# Engineering a nanobody against the TrpR-related protein YerC/YecD

The target is the TrpR-related protein YerC/YecD from Eubacteriales, possibly a single domain of it.

Target sequence: MLKLFEVLARIDDEEECRALFEDLCTYAEIEKMEQRIACAQMLLDGETYNSIIEKTDISSATLSRVSRCIRHGSGGYSRVLAGLREEDDKC

Starting nanobody, numbered sequentially along the chain: QVQLVESGGGLVQAGGSLTLSCVASGRTDIIGTIGWFRQAPGKEREFVAAIDLEDGSTNYADSVKGRFTISRDDAKNTVYLQMNSLKPEETAVYYCAASLNVKLFTESRPYVYWGQGTQVTVSS

This is the structural model for those sequences.
Amino acid sequence: MLKLFEVLARIDDEEECRALFEDLCTYAEIEKMEQRIACAQMLLDGETYNSIIEKTDISSATLSRVSRCIRHGSGGYSRVLAGLREEDDKC
Amino acid sequence: QVQLVESGGGLVQAGGSLTLSCVASGRTDIIGTIGWFRQAPGKEREFVAAIDLEDGSTNYADSVKGRFTISRDDAKNTVYLQMNSLKPEETAVYYCAASLNVKLFTESRPYVYWGQGTQVTVSS
Repeated sequence: MLKLFEVLARIDDEEECRALFEDLCTYAEIEKMEQRIACAQMLLDGETYNSIIEKTDISSATLSRVSRCIRHGSGGYSRVLAGLREEDDKC
Repeated sequence: QVQLVESGGGLVQAGGSLTLSCVASGRTDIIGTIGWFRQAPGKEREFVAAIDLEDGSTNYADSVKGRFTISRDDAKNTVYLQMNSLKPEETAVYYCAASLNVKLFTESRPYVYWGQGTQVTVSS
């Protein structure tokens, strides 16, 4: 029996990943995750809270939650999102 | 944003000592961890040491434990790497780097801000 993250780690196609998440999650759950990913990227890029709030409709509560998770969470935002940008620099 | 500037590199004989400094400026309040990496010619960048800026905990690569010490001066936004008993194979460009997370990552990918590097040359 494969567990959730074992399945997810084997997906390397965006359309397959989207299809699976659309079956696993509600639209609202996916939208919240999209907001968190966007927020984390802007924070890792060094954008200020005020700049993010001005440019987006992300709530200050979401912003604070993502910021605390970047600092004290599992390291997933830093490890995954920063690494994607770094890999693009190799060309 | 965050700027990191290394200093203190130079030429030293094997067995000697150097202290590297990393001065952070800009939005330093967002930094969780400062790490040191090094890159010898033709080699991949490798982890040396890291310090958690909240609780002061540290992590060291096995190859430098007992010889290198990472420390900080919060008043100066500066992190130091004291390098003792230097070996010729430790010749490299040394980089300081910052992560927003307090985890002491040993891989380079989570570190989003990097200095320009300082050369350390250990002669035999």

All structures and changes in binding described here are computed predictions, not measurements.

## 1. E107D

E107, in the nanobody's CDR3, forms a salt bridge with R79 in a target loop. With E107D, predicted affinity rises, and this variant becomes the parent.

Aspartate keeps the bridge with a shorter side chain, which may seat the loop differently. Nanobody N101 gains a hydrogen bond to target S78, although several CDR3 packing contacts disappear and nanobody R109 approaches the like-charged R79.

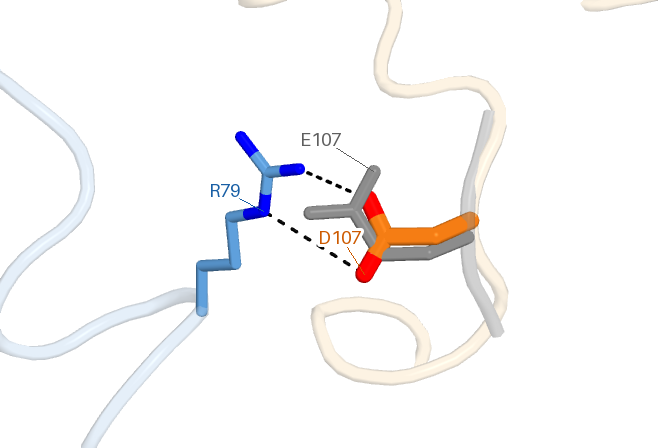
E107D beside target R79, with the old side chain gray, the new one orange and target residues blue. In every panel, a dashed line is a polar contact in that particular model; some don't hold up in repeat predictions, and the text doesn't count them.

## 2. N101V/V102D

In CDR3, N101 hydrogen-bonds to target S78 and the backbone of I70. V102 pairs its backbone with that of target R71 and rests against H72. Predicted affinity falls sharply.

The variant cannot be placed reliably on the target. Valine has no side-chain hydrogen-bonding group, and aspartate puts a charge into a packing position, so either could be responsible.

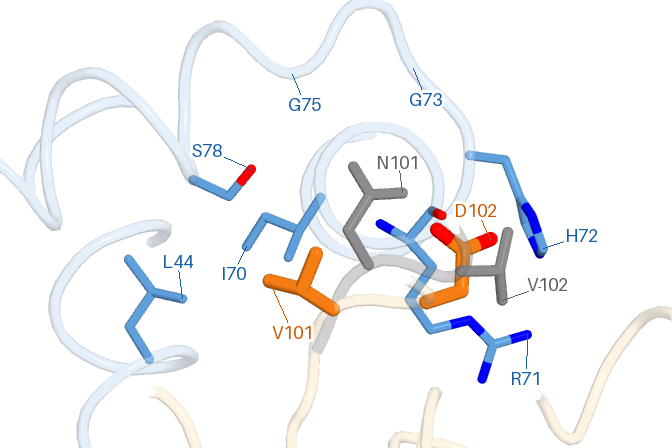
N101V/V102D with target I70, R71, H72 and S78.

## 3. R27H/N101T/D107P

CDR1 residue R27 hydrogen-bonds to the backbone of target G46, N101 bonds to target I70 and S78, and D107 pairs with target R79. The result is a large fall in predicted affinity.

No dependable binding geometry emerges. Proline removes the salt bridge and constrains the backbone, a plausible cause, but the three mutations cannot be separated.

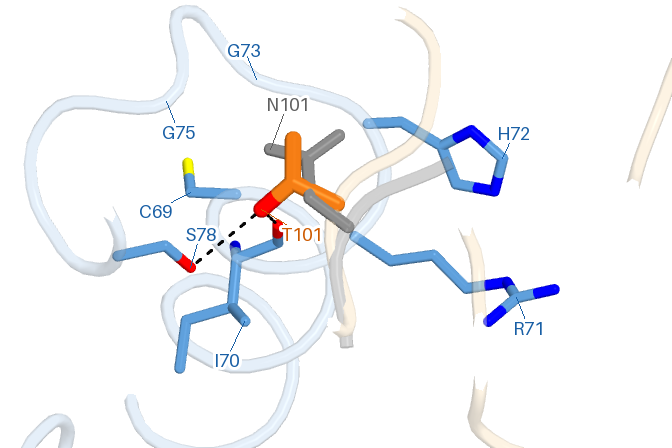
N101T with target I70, R71, H72 and S78.

## 4. F105Y

The ring of CDR3 residue F105 lies against target R79. Adding a hydroxyl with F105Y lowers predicted affinity.

The variant's position is uncertain, so contacts offer no explanation. The hydroxyl may be awkward to accommodate in this parent's loop.

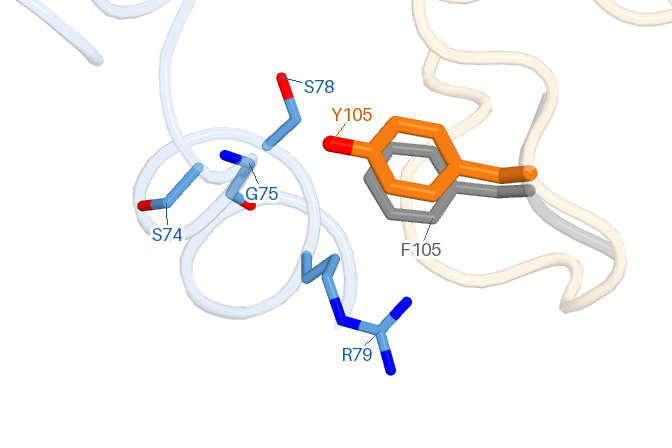
F105Y near target S78 and R79.

## 5. L100V/F105S/P110Q

Within CDR3, L100 contacts the target's helical residues L44 and I70, while F105 and P110 lean on target R79. Predicted affinity drops steeply.

The complex is poorly defined. Valine shortens a hydrophobic contact, serine removes a ring and glutamine loosens the backbone, all of which could weaken packing.

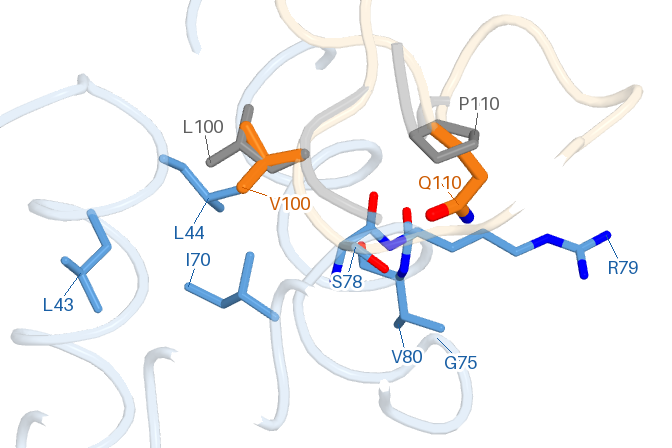
L100V and P110Q near target L44, I70 and R79, with the variant laid onto the parent's pose.

## 6. I31L/F105Y

I31, in CDR1, hydrogen-bonds through its backbone to target R71, and F105 contacts target R79. Together the mutations reduce predicted affinity.

L31 and Y105 preserve both interactions, and nanobody R27 gains contact with target T48. The contacts do not explain the loss, though its direction matches that of F105Y alone.

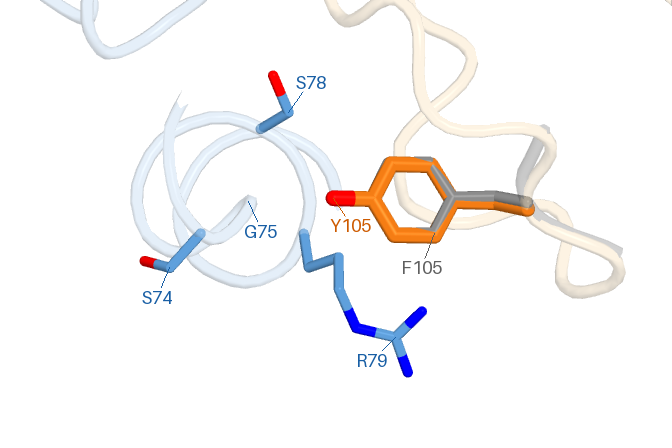
F105Y beside target G75, S78 and R79.

## 7. K103R

CDR3 residue K103 only grazes target S74. When arginine replaces it, predicted affinity falls.

R103 rests on S74 and hydrogen-bonds to the backbone of target G73, while nanobody F105 reaches target G75. However, nanobody N101 loses target S78, and R109 loses target G83. The larger side chain may gain its local contacts by displacing the rest of the loop.

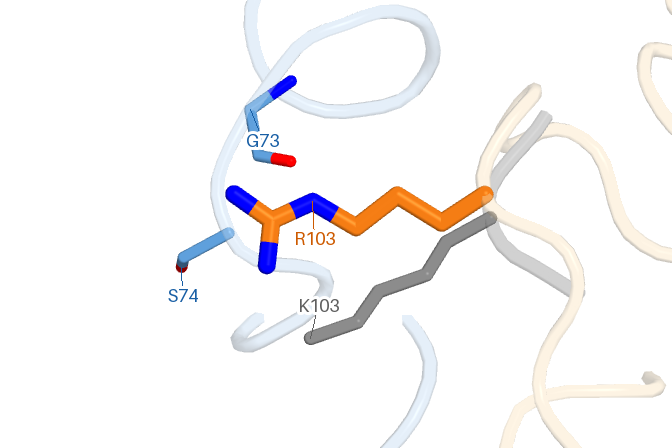
K103R with target G73 and S74.

## 8. K103R/F105Y

This variant changes both K103, at the edge of target S74, and F105, against target R79. Predicted affinity falls a long way.

No reliable placement is found. Each mutation is unfavorable alone in this parent, and their costs appear to accumulate.

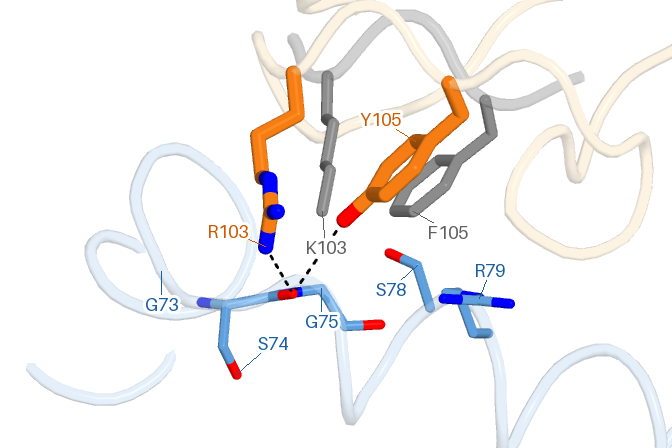
K103R/F105Y along target G73, S74, G75, S78 and R79.

## 9. D52N/K103P

D52, in CDR2, has no consistent target contact, and K103 merely brushes target S74. Predicted affinity is much lower for the pair.

The binding geometry is unresolved. Proline may distort the backbone next to nanobody V102, which bonds to target R71, although a contribution from D52N cannot be excluded.

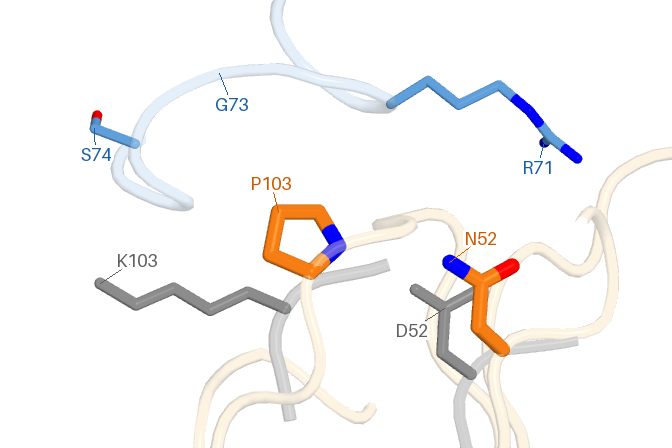
D52N/K103P near target R71, G73 and S74.

## 10. N101V/D107P

N101 supplies hydrogen bonds to target I70 and S78, and D107 supplies the salt bridge to target R79. Replacing both brings a steep decline in predicted affinity.

The variant has no trustworthy pose. Neither new side chain can make those polar interactions, so CDR3 probably loses its anchoring at both sites.

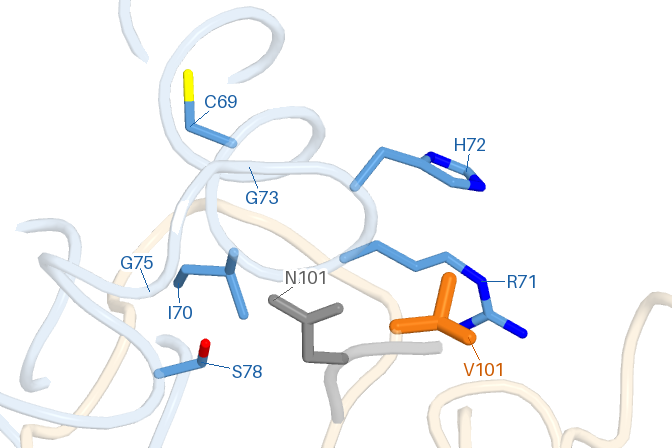
N101V near target I70, R71 and S78, with the variant laid onto the parent's pose.

## 11. F105G/D107S

F105 and D107 both engage target R79, through packing and charge respectively. Predicted affinity falls heavily.

The nanobody's placement becomes uncertain. Glycine offers no ring and serine no negative charge, which probably leaves little to hold the arginine.

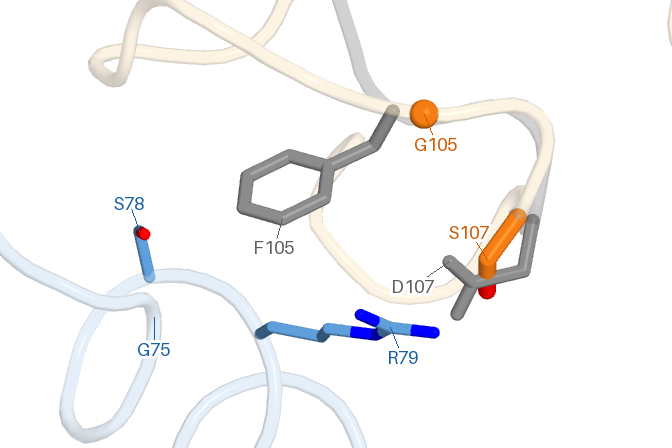
F105G/D107S near target G75, S78 and R79, with the variant laid onto the parent's pose.

## 12. I31L/N101T/F105Y

The backbone of I31 bonds to target R71, N101 bonds to target I70 and S78, and F105 lies on target R79. Predicted affinity rises, and all three mutations pass into the new parent.

L31 and Y105 retain the old contacts. T101 hydrogen-bonds to the backbone of target R71 instead of I70, and touches S78 without bonding to it.

Variant 6 differs only in lacking N101T, so threonine makes the difference in this background. Its short, branched side chain may position the loop to suit Y105. It does not rescue variant 3, where it accompanies R27H/D107P, so a mutation's value must be judged in context.

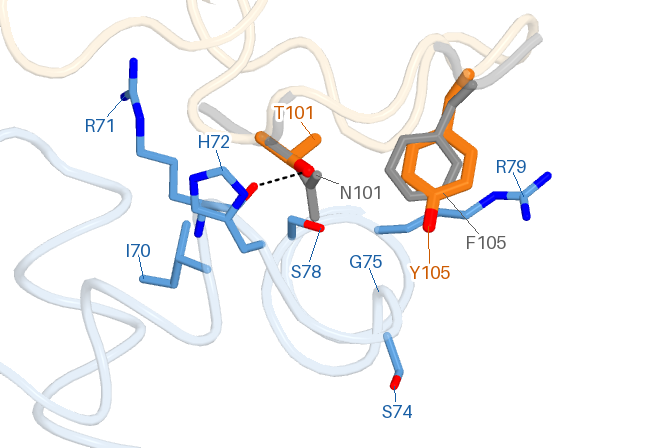
N101T/F105Y with target I70, R71, S78 and R79.

## 13. R27Y/G32A/L100S

In CDR1, R27 now contacts target T48, and G32 lightly touches target R71. L100 sits against target L44 and I70. A large drop in predicted affinity follows.

No well-defined complex forms in the model. Serine is too small and polar to replace leucine's hydrophobic contact, a likely cost, though the CDR1 mutations may also contribute.

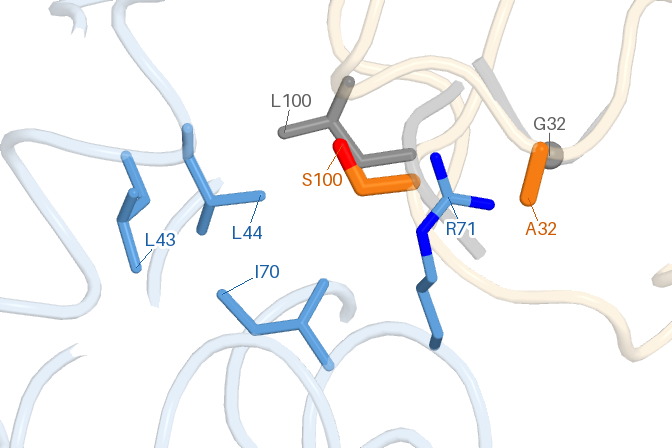
G32A and L100S near target L44, I70 and R71.

## 14. K103R/D107N/Y113P

K103 skims target G73, D107 pairs with target R79, and CDR3 residue Y113 makes glancing contact with target L44, D45 and G46. Predicted affinity falls markedly.

The pose is unreliable. Asparagine keeps aspartate's size but lacks its charge, proline may bend the base of CDR3, and K103R was unfavorable in the earlier parent. Any of these could matter.

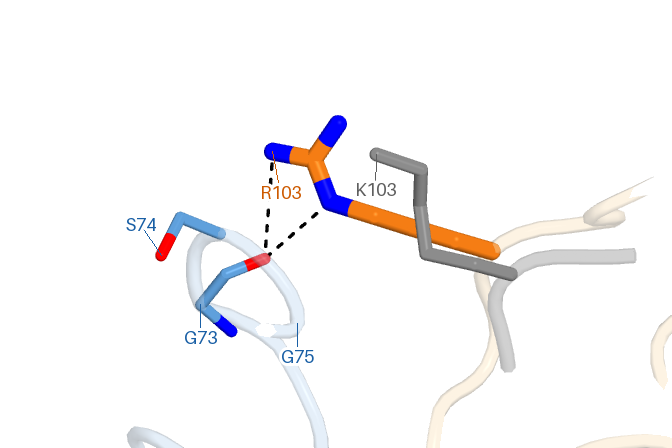
K103R beside target G73, S74 and G75.

## 15. V102F

V102 shares a backbone hydrogen bond with target R71 and contacts both R71 and H72. With phenylalanine here, predicted affinity is essentially unchanged, and the parent is retained.

F102 keeps these interactions. The backbones of nanobody D29 and L100 gain bonds to R71, while CDR2 residue E54 loses its salt bridge to it. The gains and losses may cancel.

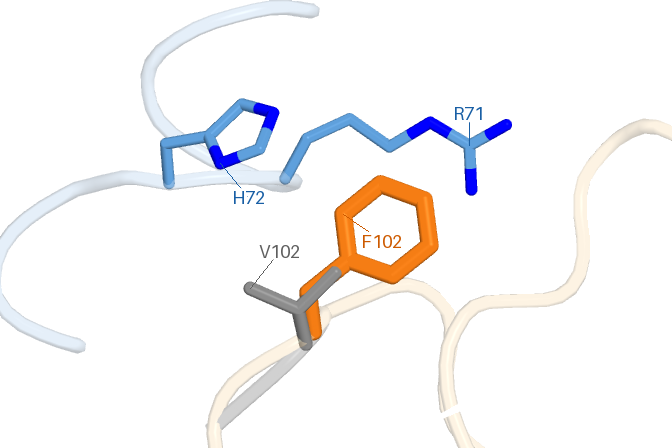
V102F against target R71 and H72.

## 16. I30V/L31I/L100Y

CDR1 residues I30 and L31 bond through their backbones to target R71, while L100 contacts target L44 and I70. Predicted affinity declines sharply.

The variant lacks a dependable pose. The CDR1 mutations are conservative, and earlier parents carried I31, so suspicion falls on a tyrosine too bulky for the leucine's site. That mutation is not tested alone.

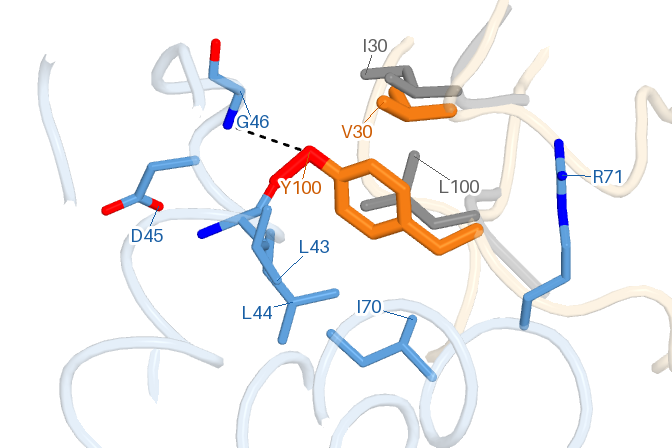
I30V and L100Y near target L44, I70 and R71.

## 17. D29V/D52S

CDR1 residue D29 makes only marginal contact with target R71, and D52 has no steady partner on the target. Predicted affinity rises, making this variant the parent.

V29 settles against target G46, while S52 still has no consistent contact. Nanobody I30 loses its backbone bond to R71, and E54 loses its packing there but keeps the salt bridge. The new nonpolar contact may help, as may the removal of poorly paired charges, but neither mutation can be credited individually.

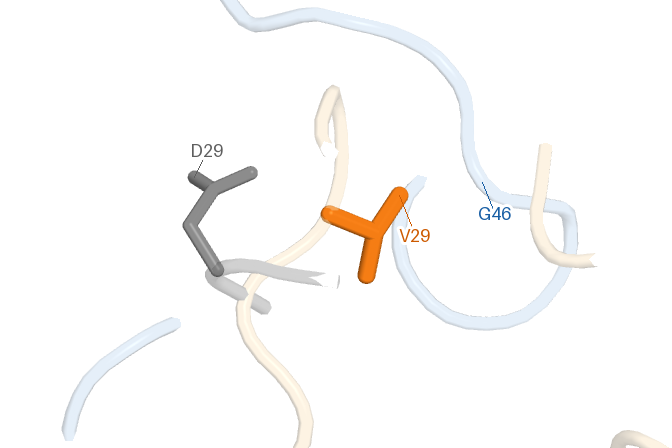
D29V beside target G46, with the old nanobody laid onto the new pose.

## The final design

Variant 17 is the best overall, carrying D29V/I31L/D52S/N101T/F105Y/E107D. Its predicted affinity is far higher than that of the starting nanobody, and its modelled interface is moderately confident.

Final sequence: QVQLVESGGGLVQAGGSLTLSCVASGRTVILGTIGWFRQAPGKEREFVAAISLEDGSTNYADSVKGRFTISRDDAKNTVYLQMNSLKPEETAVYYCAASLTVKLYTDSRPYVYWGQGTQVTVSS

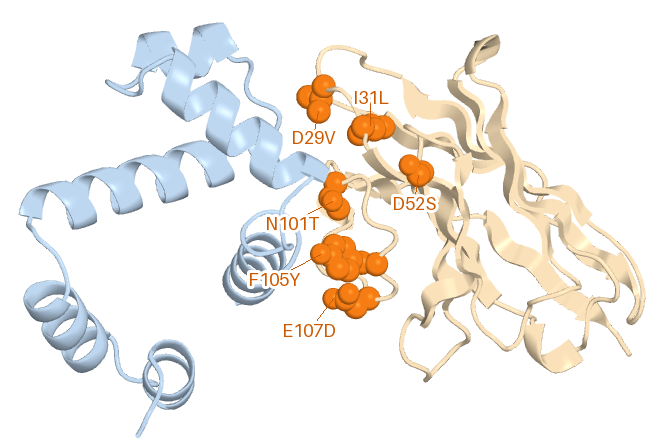
The final complex, with the target pale blue, the nanobody pale orange and side chains that differ from the start as orange spheres.

## What the predictions favor

Target R71 and R79 organize the interface. At R71, the predictions favor hydrogen bonds from the nanobody's L31 and V102 backbones and from T101, plus a salt bridge from E54, which also bonds to target H72. Nanobody position 102 accepts either valine or phenylalanine.

At target R79, they favor a short acidic residue at nanobody position 107, with an aromatic ring at 105 and P110 alongside. Tyrosine at 105 is favored only in combination with T101. The hydrophobic patch of target L44 and I70 appears to suit leucine at nanobody position 100, and V29 adds a small nonpolar contact at target G46.

The predictions argue against arginine at nanobody position 103, despite its extra contacts. They also disfavor variants that remove the charge at 107, place valine at 101, replace L100 or introduce proline into CDR3, although these mutations are seen only in combinations and their individual costs remain uncertain.